# Editing a nanobody against a winged helix-turn-helix regulator

The target is a winged helix-turn-helix transcriptional regulator from the DPANN group: MIPKESAIENQALFERIRLISNPKRFKIIELTQENQLSITELSSKLKLAYNKCADYVKMLEQLRLIQKNKMGKEVRIRSKVKLSKNKIELG

The starting nanobody, numbered sequentially: DVQLVESGGGLVQAGGSLGLSCAASGTTLSDNIVGWYRQAPGKQREMVATSDMLGDTYYADSAKGRFTISRDNAKNTVYLQMNSLKPEDTAVYYCNYLSPEGDDILVAYWGQGTQVTVSS

Computed backbone of the complex, before any changes:
Amino acid sequence: MIPKESAIENQALFERIRLISNPKRFKIIELTQENQLSITELSSKLKLAYNKCADYVKMLEQLRLIQKNKMGKEVRIRSKVKLSKNKIELG
Amino acid sequence: DVQLVESGGGLVQAGGSLGLSCAASGTTLSDNIVGWYRQAPGKQREMVATSDMLGDTYYADSAKGRFTISRDNAKNTVYLQMNSLKPEDTAVYYCNYLSPEGDDILVAYWGQGTQVTVSS
């Protein structure tokens, strides 16, 4: 019988998939493929309130789908997910 | 190999409804995350609706409350029911299957697209 620990190991993949299945969170991944953007810039591009965009960024960071980089006094966001025509690499 | 065929597009008046379907071969619907994307002329392709392998669904704000994604595993087909259509919904609609491969890769498959045109 397969131990429950094996099922738990696959849960991280499903949670990461669930996060990127949301269109606005997926757009964050798309926008930060090549450029590092602040939460202010992301919220403007997504037409979201700042605090909602910050919540999405926090969710993505918690599952290692993005990283925060301190650049001077500003924190900028870059995707750890790589998007190409025929695959998505979750890192 | 994997092939995805969309159908159900066409011309409809504002306020009307259309049902899109996407039949798959070479892969099993239950093994994939599925979704519908759309691309209007001069715009980037955008995610409209997705359904994960656990059956949870996600919608763009522009689609929520009007569009419904659903699965029929027996027919190996995913659907997008579109109600209360607006001219802004005019686009080519693409179905998308994402197949997990290993722990960190999702292989993406795309259909050819089906045109939806909503007249005022």

Nothing here is measured in a lab: every structure and every effect on binding is a computed prediction.

## CDR3 and the target's strand

The first candidate is A108T. The binder's Ala108 rests against the target's Asn86 and shares a backbone hydrogen bond with it. The edit is predicted to weaken binding. No reliable pose emerges, so we can only guess that threonine's branched side chain fits poorly here.

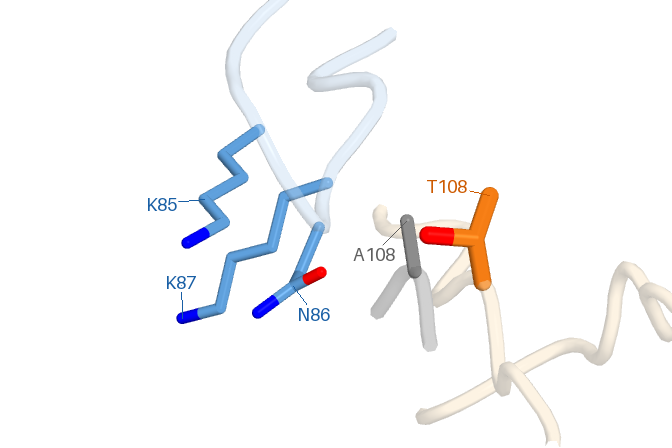
A108T near the target's Lys85, Asn86 and Lys87, with the old side chain gray, the new one orange and target residues blue. Only one of the repeated predictions is pictured each time, with dashes for its possible hydrogen bonds; the text goes by what most predictions agree on, which may be fewer bonds.

Next come D104N and L106V. The binder's Asp104 forms a salt bridge with the target's Arg16 and a backbone hydrogen bond with Leu90. Leu106 touches the target's Ile17 and Ile88, bonding to the latter's backbone. With these edits, the modelled association seems to hold, and neither is kept. Asn104 hydrogen-bonds to Arg16, Val106 still reaches Ile17, and both backbone bonds survive, which may explain the tie.

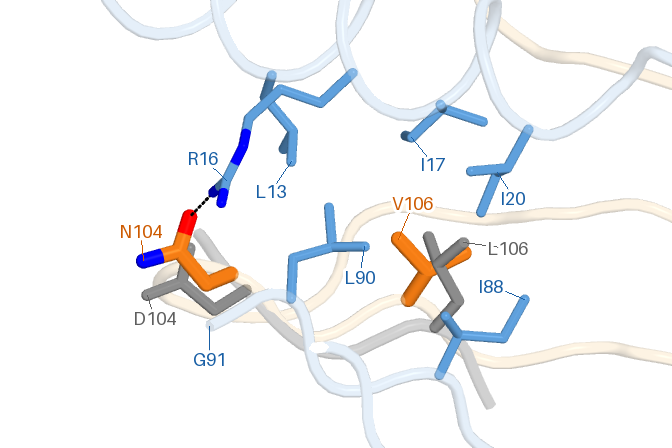
D104N and L106V with the target's Arg16, Ile17, Ile88 and Leu90.

Y58W, Y59R and L106Y change Leu106 along with two CDR2 residues: Tyr58, which lies against the target's Ser21 and Asn22, and Tyr59, which grazes Pro23. This mutant is expected to bind less avidly than the best design so far. Its placement is uncertain, and although the larger rings could crowd the interface, no single edit can be blamed.

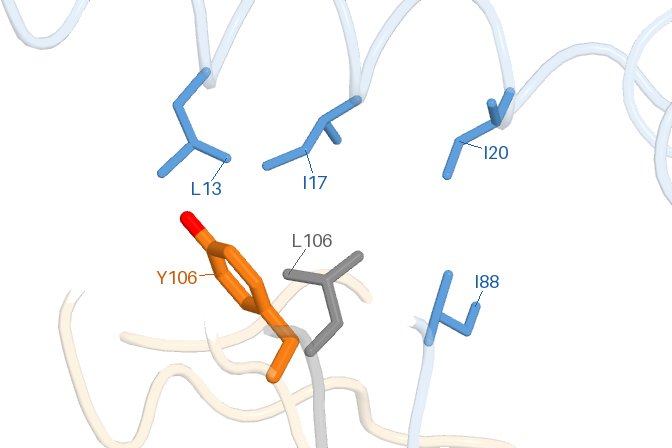
L106Y, laid onto the earlier design's pose, with the target's Leu13, Ile17, Ile20 and Ile88.

I105W replaces an isoleucine that leans on the target's Lys87. Carrying it, the binder is predicted to be impaired. There is no trustworthy pose to inspect, but tryptophan may be too bulky between two residues that bond to the target's backbone.

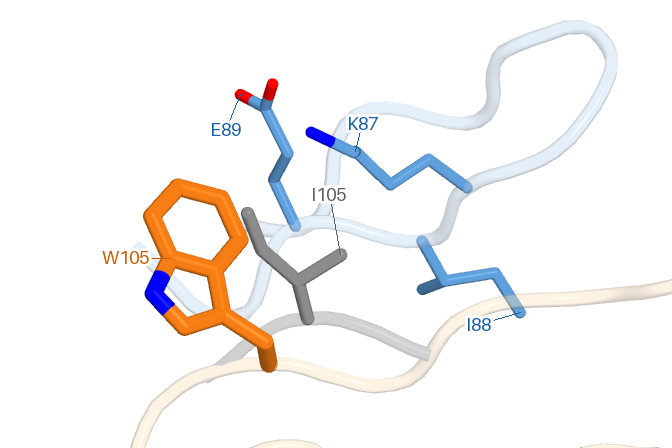
I105W beside the target's Lys87, Ile88 and Glu89.

T50H and L106I alter Thr50, which hydrogen-bonds to the backbone of the target's Ser21, and Leu106, over Ile17 and Ile88. The pair makes for a worse predicted binder. The complex is left unresolved; losing the threonine hydroxyl or reshaping residue 106 could each be responsible.

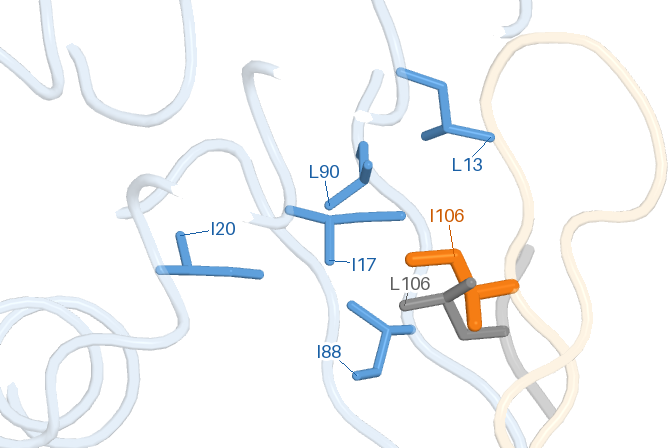
L106I with the target's Ile17, Ile88 and Leu90.

L98I and L106Y change the binder's two leucines that touch the target's Ile88. Under these edits, computed affinity goes down, again without a dependable pose. Both candidates with Tyr106 fare poorly, hinting that a ring is unwelcome, though it never appears alone.

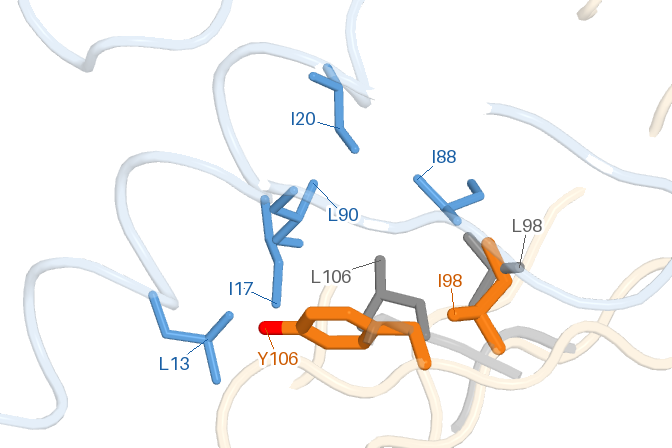
L106Y and L98I, laid onto the earlier design's pose, near the target's Ile17 and Ile88.

## CDR2 and the contacts from Arg16 to Pro23

Y59L and D104N replace the tyrosine that brushes the target's Pro23 and the aspartate paired with Arg16. Together they are predicted to strengthen binding, and this becomes the best design so far. Leu59 also just brushes Pro23, while Asn104 keeps the backbone bond to Leu90 but loses the salt bridge. That bridge appears dispensable, yet the contacts do not explain the gain.

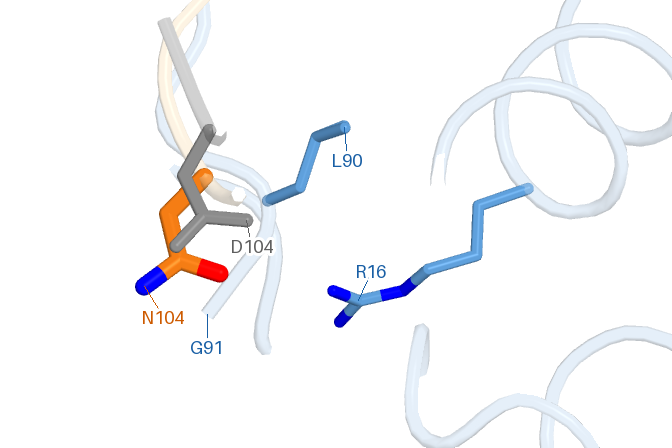
D104N with the target's Arg16, Leu90 and Gly91.

Y58N removes a ring that now rests only on the target's Ser21. With it, the modelled association seems to improve, and the edit is carried forward. Asn58 touches both Ser21 and Asn22, suggesting that a compact amide suits this polar spot.

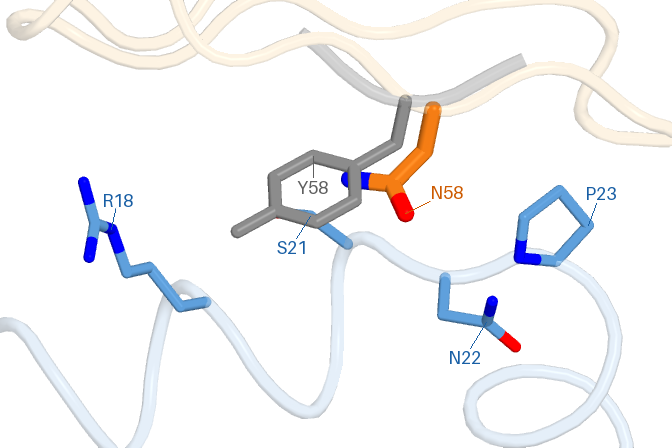
Y58N near the target's Ser21, Asn22 and Pro23.

## Around the helix bearing Leu13 and Ile17

L98F enlarges a leucine in contact with the target's Ile88. The mutant is expected to bind less avidly than the best design so far. Phe98 still meets Ile88, and the binder gains contacts with Leu13 and Leu90, but its Ala60 leaves the target's Pro23. The ring may tilt the nanobody at the expense of that distant contact.

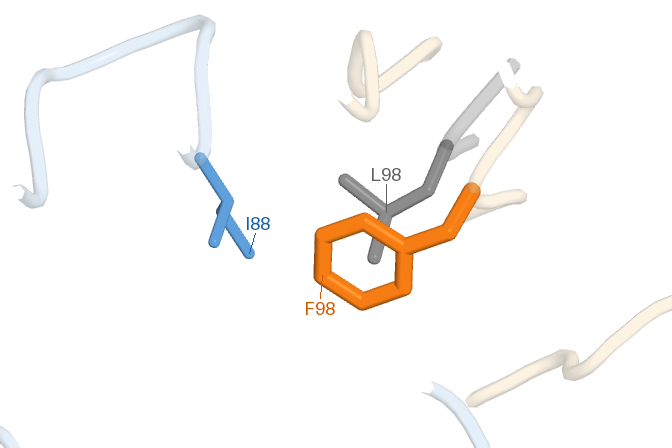
L98F beside the target's Ile88.

G102Y adds a side chain to a CDR3 glycine that skims the target's Leu13. Carrying it, the binder is predicted to be severely impaired. Tyr102 finds no lasting partner on the target, so its bulk may disturb the loop while offering nothing in return.

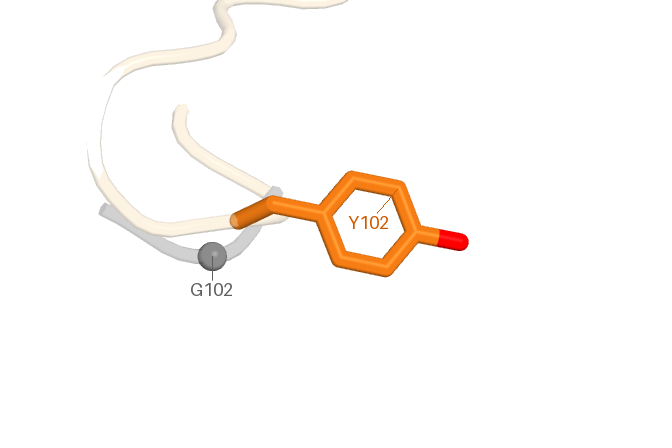
G102Y, with no target residue close enough to be drawn.

D52E and N58T come together. The binder's Asp52 touches the target's Phe14 and forms a salt bridge with Arg18, while Asn58 sits against Ser21 and Asn22. These edits make for a far worse predicted binder, with no credible pose. Glutamate keeps the charge but may overreach, and threonine lacks the amide; their effects cannot be separated.

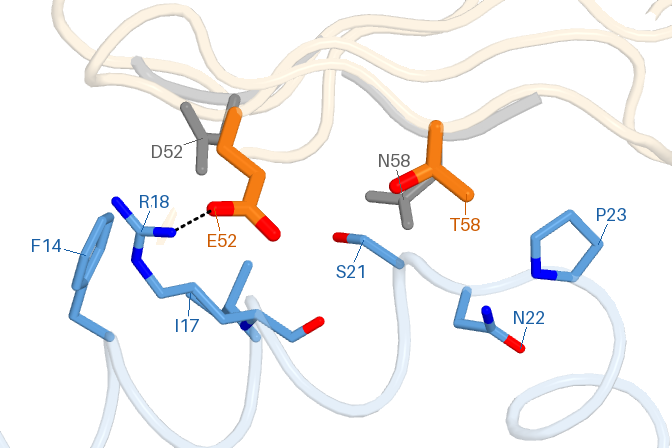
N58T and D52E with the target's Phe14, Arg18, Ser21 and Asn22.

I33V trims a CDR1 residue lying against the target's Ile17. Under this edit, computed affinity goes up, so it joins the best design so far. Val33 retains the contact, and the binder's Leu54 now reaches Arg18. The shorter side chain may let CDR2 settle closer to the helix.

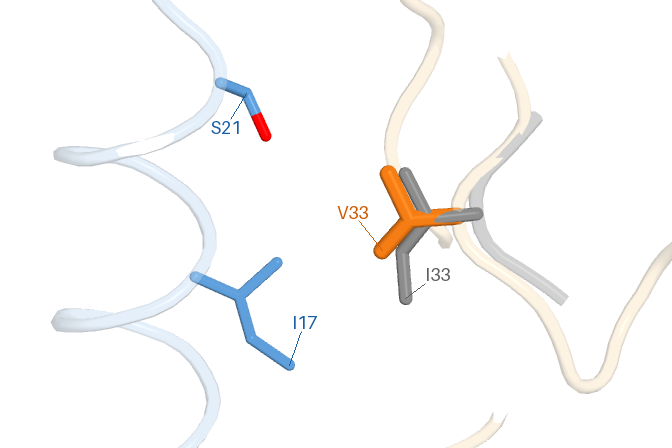
I33V near the target's Ile17 and Ser21.

## The CDR3 loop and the edges of the site

N104Q lengthens the residue whose backbone bonds to the target's Leu90. It is predicted to leave binding as is, and Asn104 stays. Gln104 keeps that bond and touches Gly91, while the binder's Asp103 no longer sits close to the like-charged Glu9. The backbone bond seems to matter more here than side-chain length.

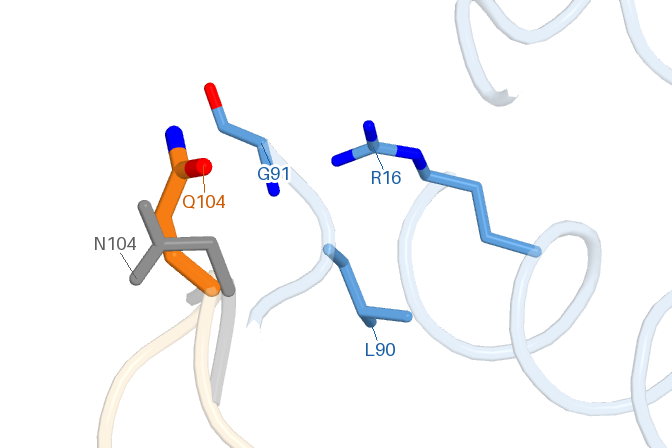
N104Q with the target's Arg16, Leu90 and Gly91.

D103P, L106V and A108P all fall in CDR3. The binder's Asp103 lies near the target's negatively charged Glu9, Leu106 covers Ile17 and Ile88, and Ala108 bonds to the Asn86 backbone. With this trio, the modelled association seems to improve, and all three are kept.

Pro103 removes the like-charge pairing, and Val106 adds Leu90 to its partners while keeping its backbone bond. Pro108, lacking a backbone NH, gives up the bond to Asn86. Elsewhere the binder gains contacts with Arg18, Ser21 and Asn22, while Asn58, Leu98 and Ile105 lose some. Less repulsion and a stiffer loop are plausible reasons, but no edit can take the credit alone.

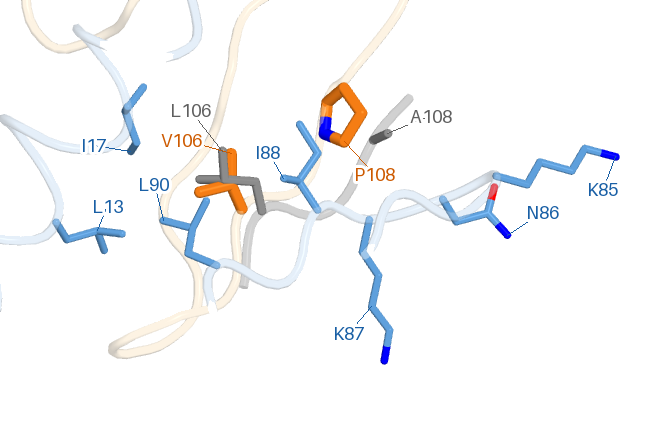
L106V and A108P with the target's Ile17, Asn86, Ile88 and Leu90.

G102S returns to the glycine that skims the target's Leu13. This mutant is expected to bind much as the best design so far does, and Gly102 stays. Ser102 makes the same faint contact, while the binder's Pro100 picks up Ile17 and Ile105 regains Lys87. Set beside tyrosine, serine suggests that this position tolerates small residues.

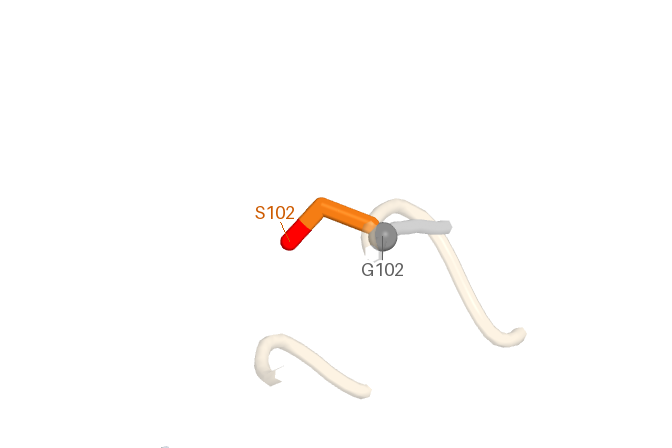
G102S, with no target residue near enough to be shown.

L59Y restores tyrosine where leucine grazes the target's Pro23. Carrying it, the binder is unchanged in predicted binding, so Leu59 remains. Tyr59 is equally peripheral, which hints that the earlier gain owed more to D104N, though the background now differs.

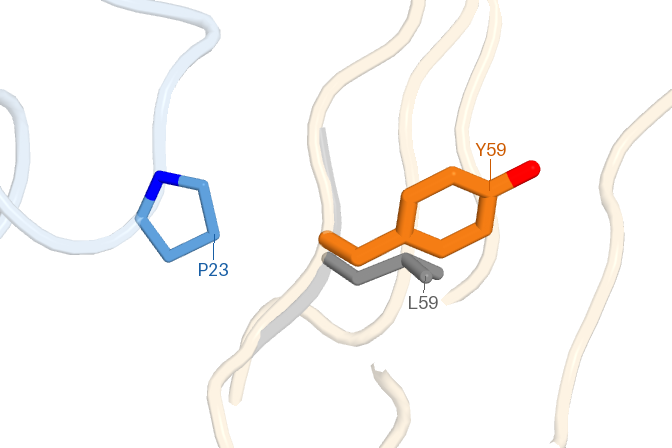
L59Y beside the target's Pro23.

## What this target wants

The best design overall carries I33V, Y58N, Y59L, D103P, D104N, L106V and A108P. It has a confidently modelled interface and is predicted to bind far better than the start.

Its sequence is: DVQLVESGGGLVQAGGSLGLSCAASGTTLSDNVVGWYRQAPGKQREMVATSDMLGDTNLADSAKGRFTISRDNAKNTVYLQMNSLKPEDTAVYYCNYLSPEGPNIVVPYWGQGTQVTVSS

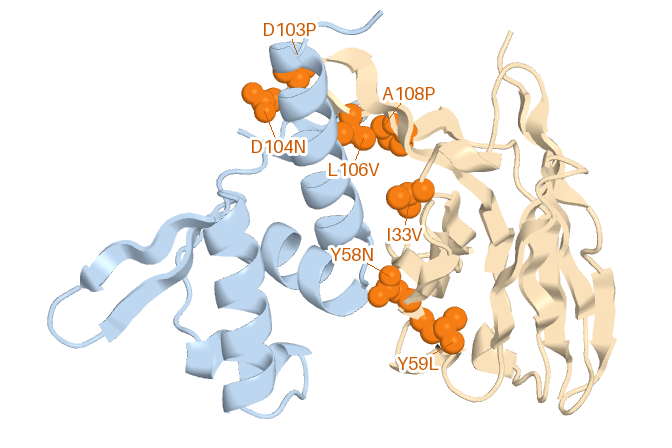
The final complex, with the target pale blue, the binder pale orange and side chains that differ from the start as orange spheres.

The predictions favor modest aliphatic side chains on the hydrophobic patch: the binder's Val33, Leu98 and Val106 meet the target's Ile17, and Val106 also covers Ile88 and Leu90. Backbone hydrogen bonds from binder positions 104 and 106 to Leu90 and Ile88 anchor CDR3. A neutral amide suits 104, and prolines are accommodated at 103 and 108.

Across the site, the favored design holds the target's Arg18 with Asp52 and Asp56, pairs Asp61 with Lys24, and covers Phe14 with Met53 and Leu54. Small polar residues suit the Ser21 region: Thr50 and Asn58 hydrogen-bond to its backbone, and Asn58 also bonds to Asn22. The framework's Met47 and Ala60 rest on the target's Pro23.

The predictions disfavor aromatic bulk at binder positions 98, 102 and 105, and threonine at 108. More tentatively, because these edits came in groups, they argue against a ring at 106, changes to Thr50 or Asp52, and a negative charge near the target's Glu9.